User: The target is a ClpX-type ZB domain-containing protein from Pseudonocardiaceae.

Target sequence: MSTVGEQTPITLADLPILSSFPSWRGFALHSLVIVAVYRCVVCDRPRESTMVATRGECGELICPKCFAHLVRTENRGLPHQLD

Starting minibinder: PYFLEIDITKKNIYIKLIELKKGKVRRFDMMIPKSDYDITAEDIVVAFRAVGIKPKNVVVRNLQ

All structures and binding effects discussed here are computed, not measured.

Binder loop residue D36 only grazes target R45 and R47. Does D36->E bring stronger predicted binding than the starting design has?

Expert: No, predicted binding is about the same. E36 merely brushes target R47, so the longer acid apparently finds no firm partner. The starting sequence remains the working design.

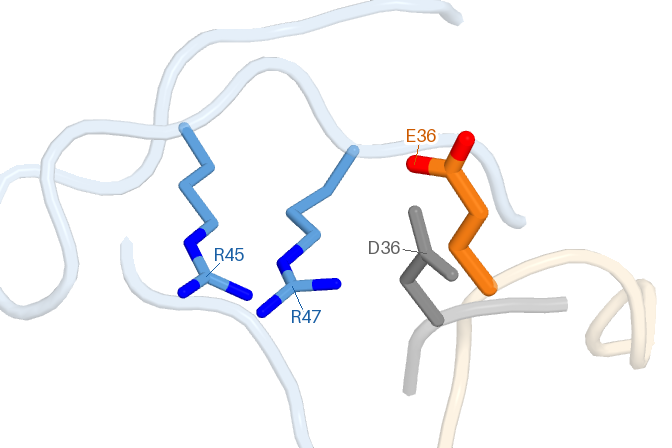
D36->E beside target R45 and R47, with the old side chain gray, the new one orange and target residues blue. Only one of the repeated predictions is pictured each time, with dashes for its possible hydrogen bonds; the text counts only contacts that most of the models share.

User: In the binder's helix, E42 forms a salt bridge with target R72. What is the verdict on E42->D?

Expert: Neutral, by prediction. D42 still pairs with target R72, suggesting that either acid is long enough here.

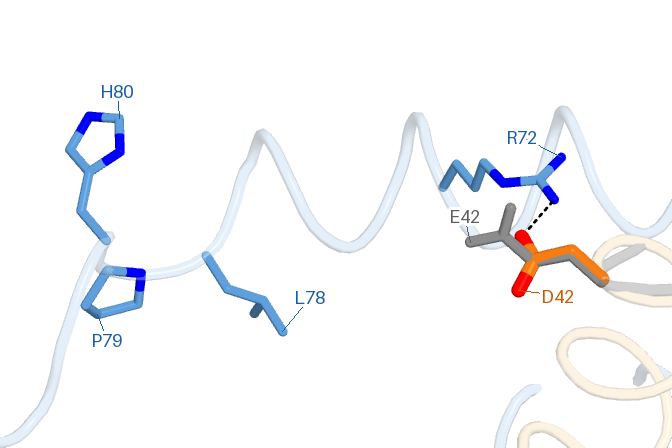
E42->D with target R72, L78, P79 and H80.

User: M31, in the binder's third strand, hydrogen-bonds through its backbone to target T50. Does M31->F improve binding, or is it a liability?

Expert: Neither; it is modelled as neutral. F31 keeps those bonds and rests its ring on target T50, while binder Y37 and V51 each lose a contact. The backbone probably matters most here.

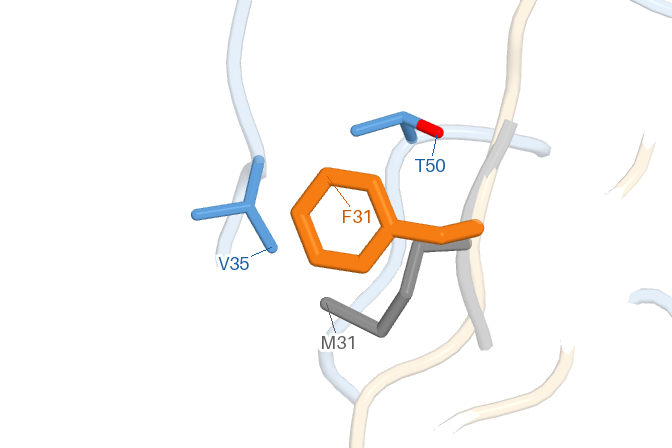
M31->F near target V35 and T50.

User: At that same backbone-bonded position, is the M31->H candidate expected to keep, gain or lose binding?

Expert: It is expected to keep it. H31 retains the bonds to target T50 and touches target V35. Strand pairing uses main-chain atoms, which may explain the tolerance.

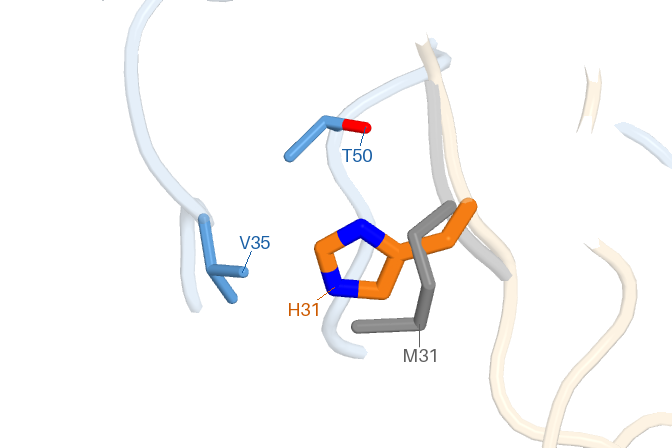
M31->H near target V35 and T50.

User: In the binder's loop, D38 makes a backbone hydrogen bond to target K65, and I39 lies against target P64 and K65. Might D38->Y with I39->V bind more poorly?

Expert: No, predicted binding is similar. The new tyrosine keeps the backbone bond, while the shorter valine only skims target P64 and K65. This loop seems to tolerate somewhat looser packing.

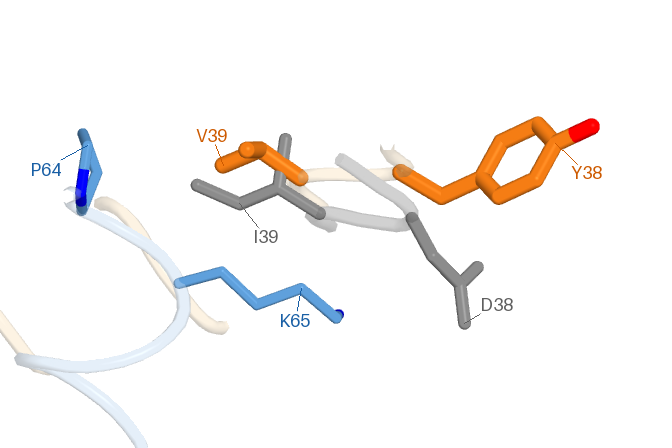
D38->Y and I39->V with target P64 and K65.

User: Is D38->E, at the position whose backbone bonds to target K65, an upgrade over the working design?

Expert: No, it is a predicted sideways move. E38 preserves both the charge and the backbone bond, so the target probably sees little difference.

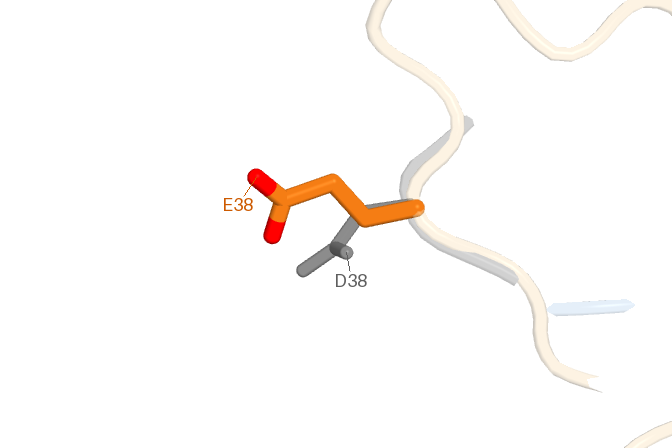
D38->E, with no target residue close enough to be drawn.

User: Binder loop residue Y37 hydrogen-bonds to target Y38 and the backbone of target E48, and contacts target R47, C63 and P64. Does Y37->N bring stronger binding?

Expert: No, computed binding roughly matches the working design. N37 scarcely reaches target R47 and K65, while binder D38 exchanges its backbone bond to K65 for a salt bridge. That may offset the lost tyrosine contacts.

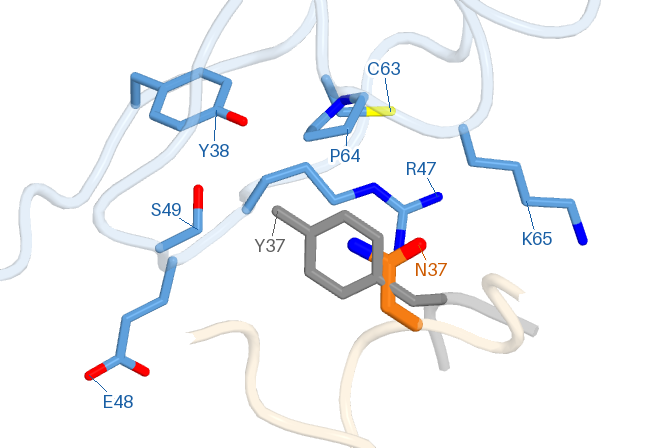
Y37->N among target Y38, R47, E48, C63, P64 and K65.

User: M30, in the binder's third strand, sits against target S31 and M51. What is the verdict on M30->Y?

Expert: Neutral in the predictions. Y30 touches the same pair, and binder V51 loses contact with target F67. The ring appears to fit without adding anything useful.

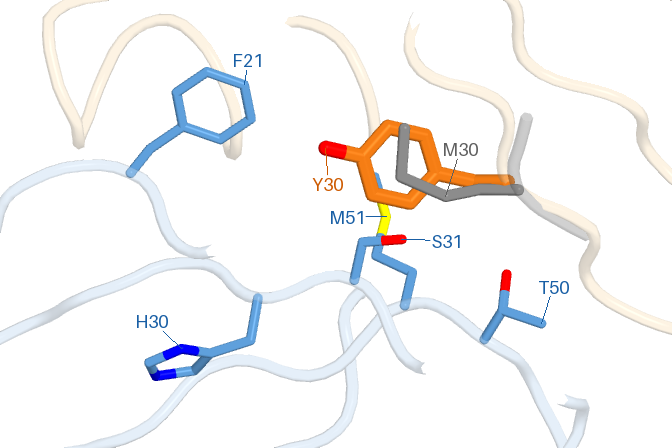
M30->Y with target F21, S31 and M51.

User: On that strand, binder R26 has only a glancing contact with target S19. Does R26->A help binding, or is it a liability?

Expert: Neither, as modelled. A26 makes no lasting target contact, suggesting that the arginine contributes little. The working design is still the starting sequence.

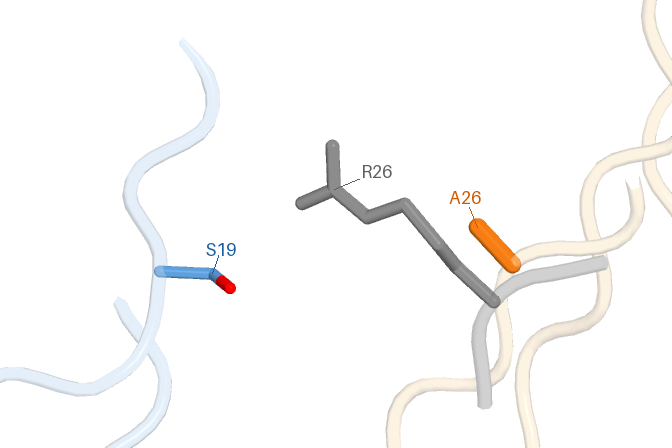
R26->A near target S19.

User: Binder strand residue F28 contacts target S19 and F21, and binder helix residue A47 touches target F67. Is F28->I with A47->I expected to keep, gain or lose binding?

Expert: It is expected to gain binding, and both mutations enter the working design. I28 keeps only target F21, while I47 reaches target L29, M51, P64, F67 and A68. Binder F48 also picks up target F21, although V46 and A50 in the helix each give up a contact. Filling a hydrophobic hollow that alanine leaves open is a plausible cause, but neither mutation is tested alone.

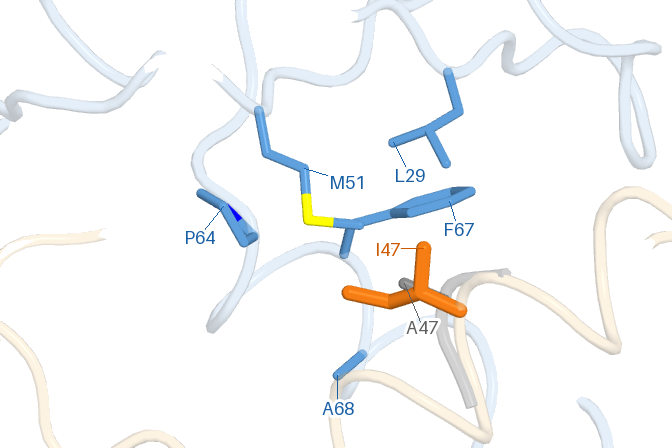
A47->I among target L29, M51, P64, F67 and A68.

User: In the binder's helix, D43 forms salt bridges with target K65 and R72 and touches target A68, while A50 now contacts target W24 and V71. Might D43->N with A50->S bind more poorly?

Expert: Yes, poorer binding is expected, so neither is kept. N43 retains target A68 but neither salt bridge, and S50 retains only target V71. Binder D38 also loses its backbone bond. Removing the charge could be responsible, as could placing a hydroxyl against a nonpolar patch.

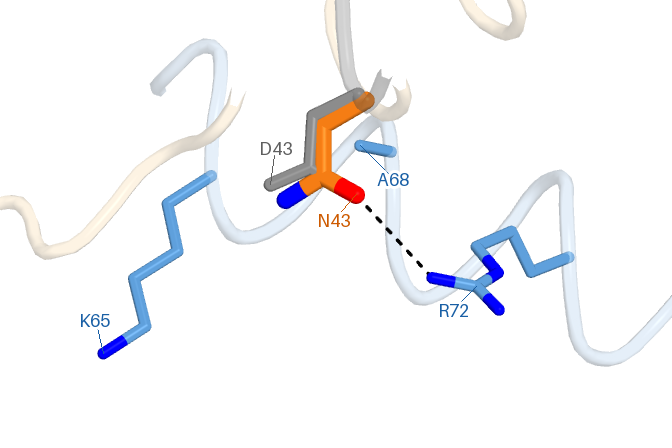
D43->N with target K65, A68 and R72.

User: Binder helix residue F48 nestles against target F21, L29 and M51. Is F48->W, together with D43->N at the salt-bridging position, an upgrade?

Expert: No, it is a large predicted downgrade. The candidate has no reliable placement on the target, so contacts cannot explain the result. Tryptophan may be too bulky for this site, compounding the lost charge, but its effect is not isolated.

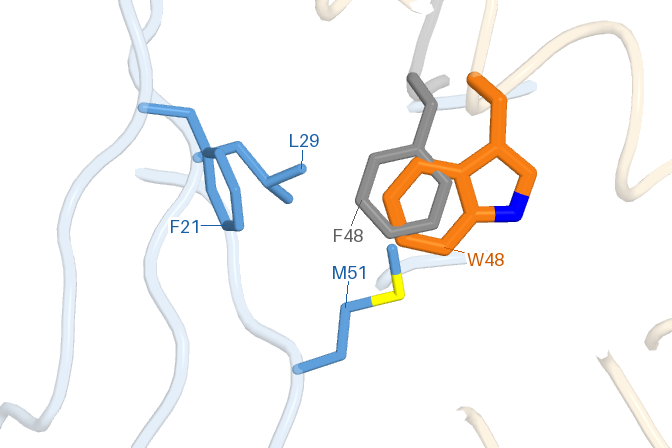
F48->W laid onto the earlier design's pose, with target F21, L29 and M51.

User: Binder M31 still bonds through its backbone to target T50. In the present working design, does M31->F improve binding or harm it?

Expert: Neither; the prediction is again neutral. F31 keeps the bonds and contacts target V35 and T50, so extra side-chain packing here seems to be worth little. Methionine stays.

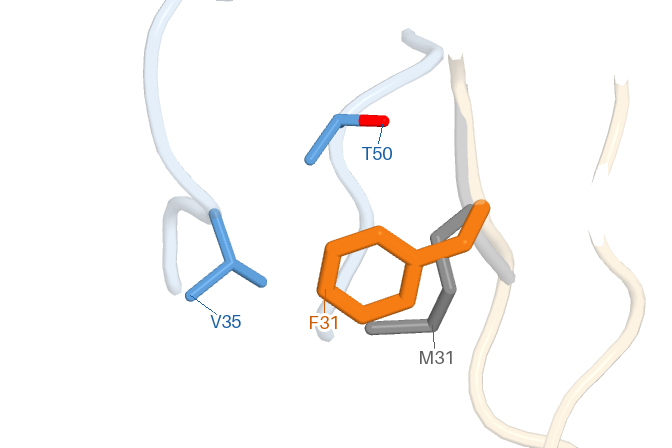
M31->F beside target V35 and T50.

User: P33, in the binder's third strand, leans on target E48 and S49. Is P33->S expected to keep, gain or lose binding?

Expert: A gain is expected, and S33 joins the working design. It still touches target E48 and now forms a backbone-to-backbone hydrogen bond with it. Proline lacks the amide hydrogen that serine offers, so the mutation probably extends the strand pairing. Nearby, binder I32 gains target S49. Binder Y37 loses its bonds to target Y38 and E48 and bonds to the backbone of target K65 instead.

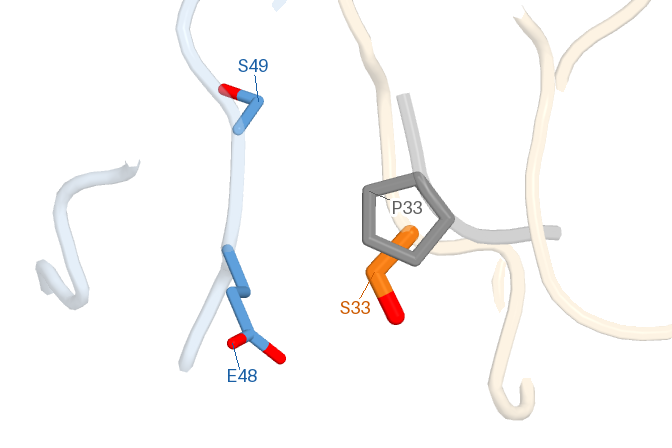
P33->S with target E48 and S49.

User: Binder D43 touches target K65 and A68 and pairs with the charges of target K65 and R72. Might D43->L bind more poorly?

Expert: Yes, far poorer binding is expected, and D43 stays. No dependable bound arrangement emerges, so there are no new contacts to read. Leucine presumably leaves two positive side chains without this partner, which also fits the predicted losses in both candidates carrying D43->N.

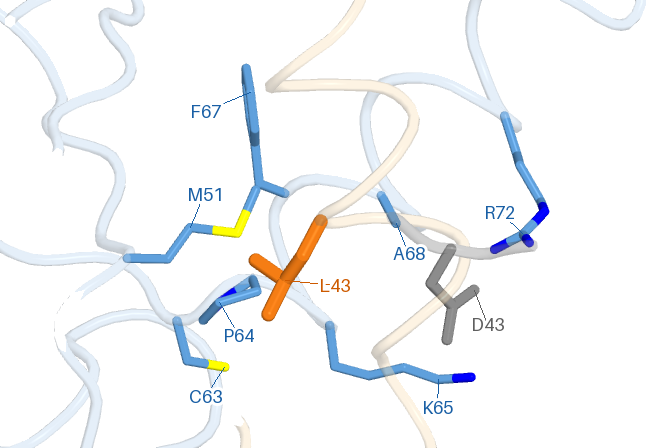
D43->L laid onto the earlier design's pose, with target K65, A68, R72 and their neighbours.

User: Binder Y37 now contacts target R47, C63 and K65, and binder I47 fills the hollow at target L29, M51, P64, F67 and A68. Is Y37->W with I47->L an upgrade?

Expert: No, it is a predicted downgrade and is not carried forward. W37 touches target R47, C63 and P64 but lacks the bond to the backbone of target K65. L47 loses target A68. Either the missing hydroxyl or leucine's different branching could be the cost, and a new salt bridge from binder D36 to target R47 apparently cannot compensate.

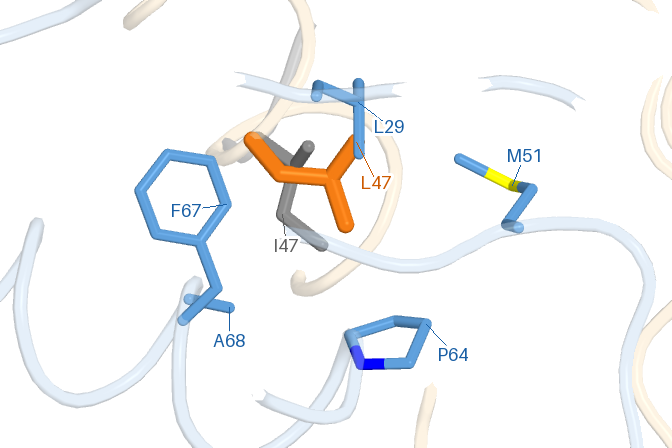
I47->L among target L29, M51, P64, F67 and A68.

User: Binder D38 still makes its backbone bond to target K65. Does D38->N bring stronger binding?

Expert: No, modelled binding is about level with the working design. N38 keeps that bond, as glutamate and tyrosine do, so the charge seems dispensable in this loop arrangement. D38 stays.

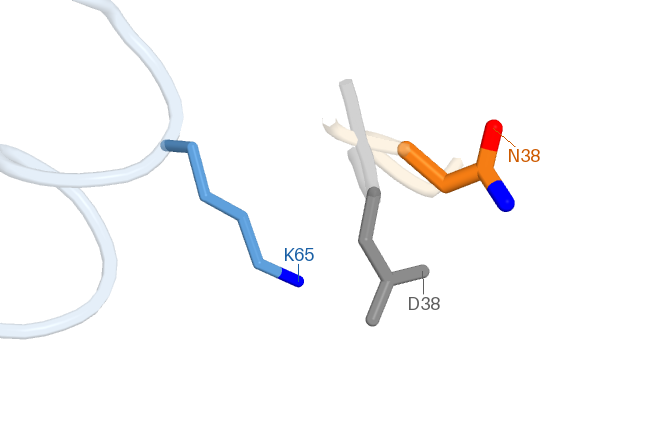
D38->N beside target K65.

User: Binder Y37 lies against target R47, C63 and K65 and bonds to that lysine's backbone. What is the verdict on Y37->N in this working design?

Expert: Beneficial, by prediction, and it is carried forward. N37 contacts only target R47, but its neighbours adjust. Binder D36 gains a backbone bond to target R47, binder D38 trades its backbone bond for a salt bridge with target K65, and binder E42 pairs with target R72. The same mutation is neutral in the starting design. Perhaps, with binder S33 now securing target E48, the tyrosine is less useful and a smaller residue lets the loop settle.

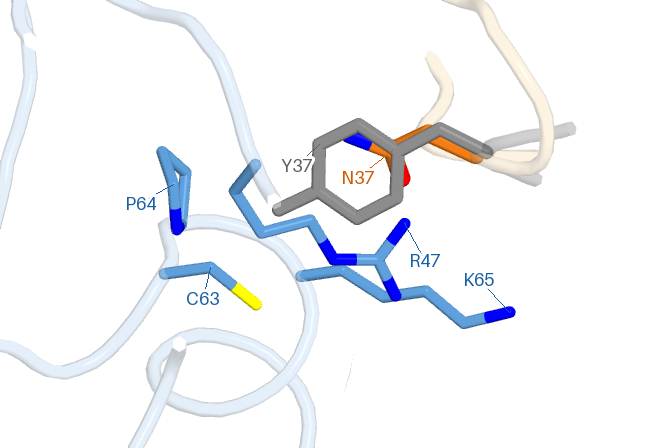
Y37->N with target R47, C63, P64 and K65.

User: D29, in the binder's third strand, just brushes target S31 and T50. Does D29->R improve binding, or is it a liability?

Expert: Neither; it is computed to be neutral, and D29 stays. R29 makes the same faint contacts, probably too peripheral for the charge reversal to matter.

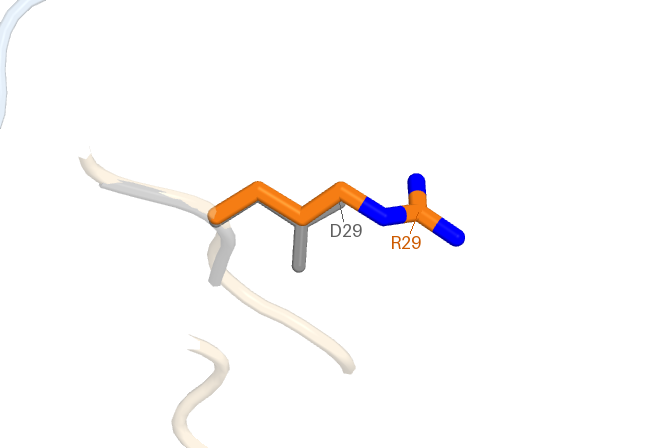
D29->R, with no target residue near enough to be drawn.

User: Which design comes out best overall?

Expert: The one carrying F28->I, P33->S, Y37->N and A47->I. It is predicted to bind far better than the start, with a confidently modelled interface.

Final sequence: PYFLEIDITKKNIYIKLIELKKGKVRRIDMMISKSDNDITAEDIVVIFRAVGIKPKNVVVRNLQ

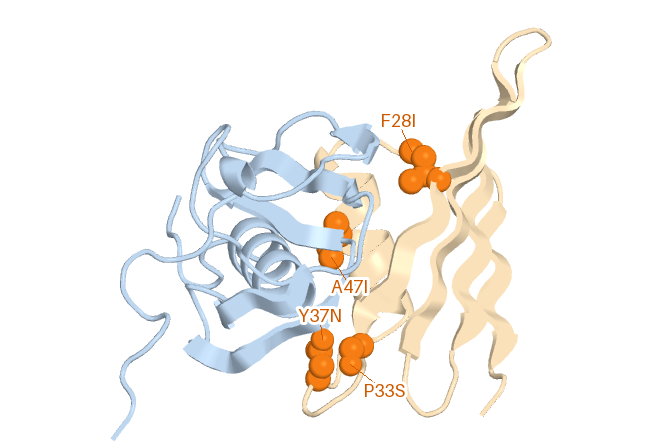
The whole final complex, with the target pale blue, the binder pale orange and side chains that differ from the start as orange spheres.

User: What does this target want from a binder?

Expert: The predictions favor a helix with a well-fitted hydrophobic face. Binder I47, F48 and V51 cover the patch around target F21, L29, M51 and F67, with binder I28 and I32 adding contacts from the strand. They also favor an acid at binder position 43, facing target K65 and R72, while either acid serves at 42.

Along the binder's strand, they favor backbone pairing from positions 31 and 33 to target T50 and E48. Several side chains suit 31, and serine is preferred to proline at 33. Asparagine is favored at 37 once the other retained mutations are present. The substitutions tried at binder 26, 29, 30, 36, 38 and 39 change little.

The predictions argue most directly against replacing binder D43 with leucine. They also disfavor D43->N paired with A50->S or F48->W, and Y37->W paired with I47->L, though the blame within each pair is unresolved.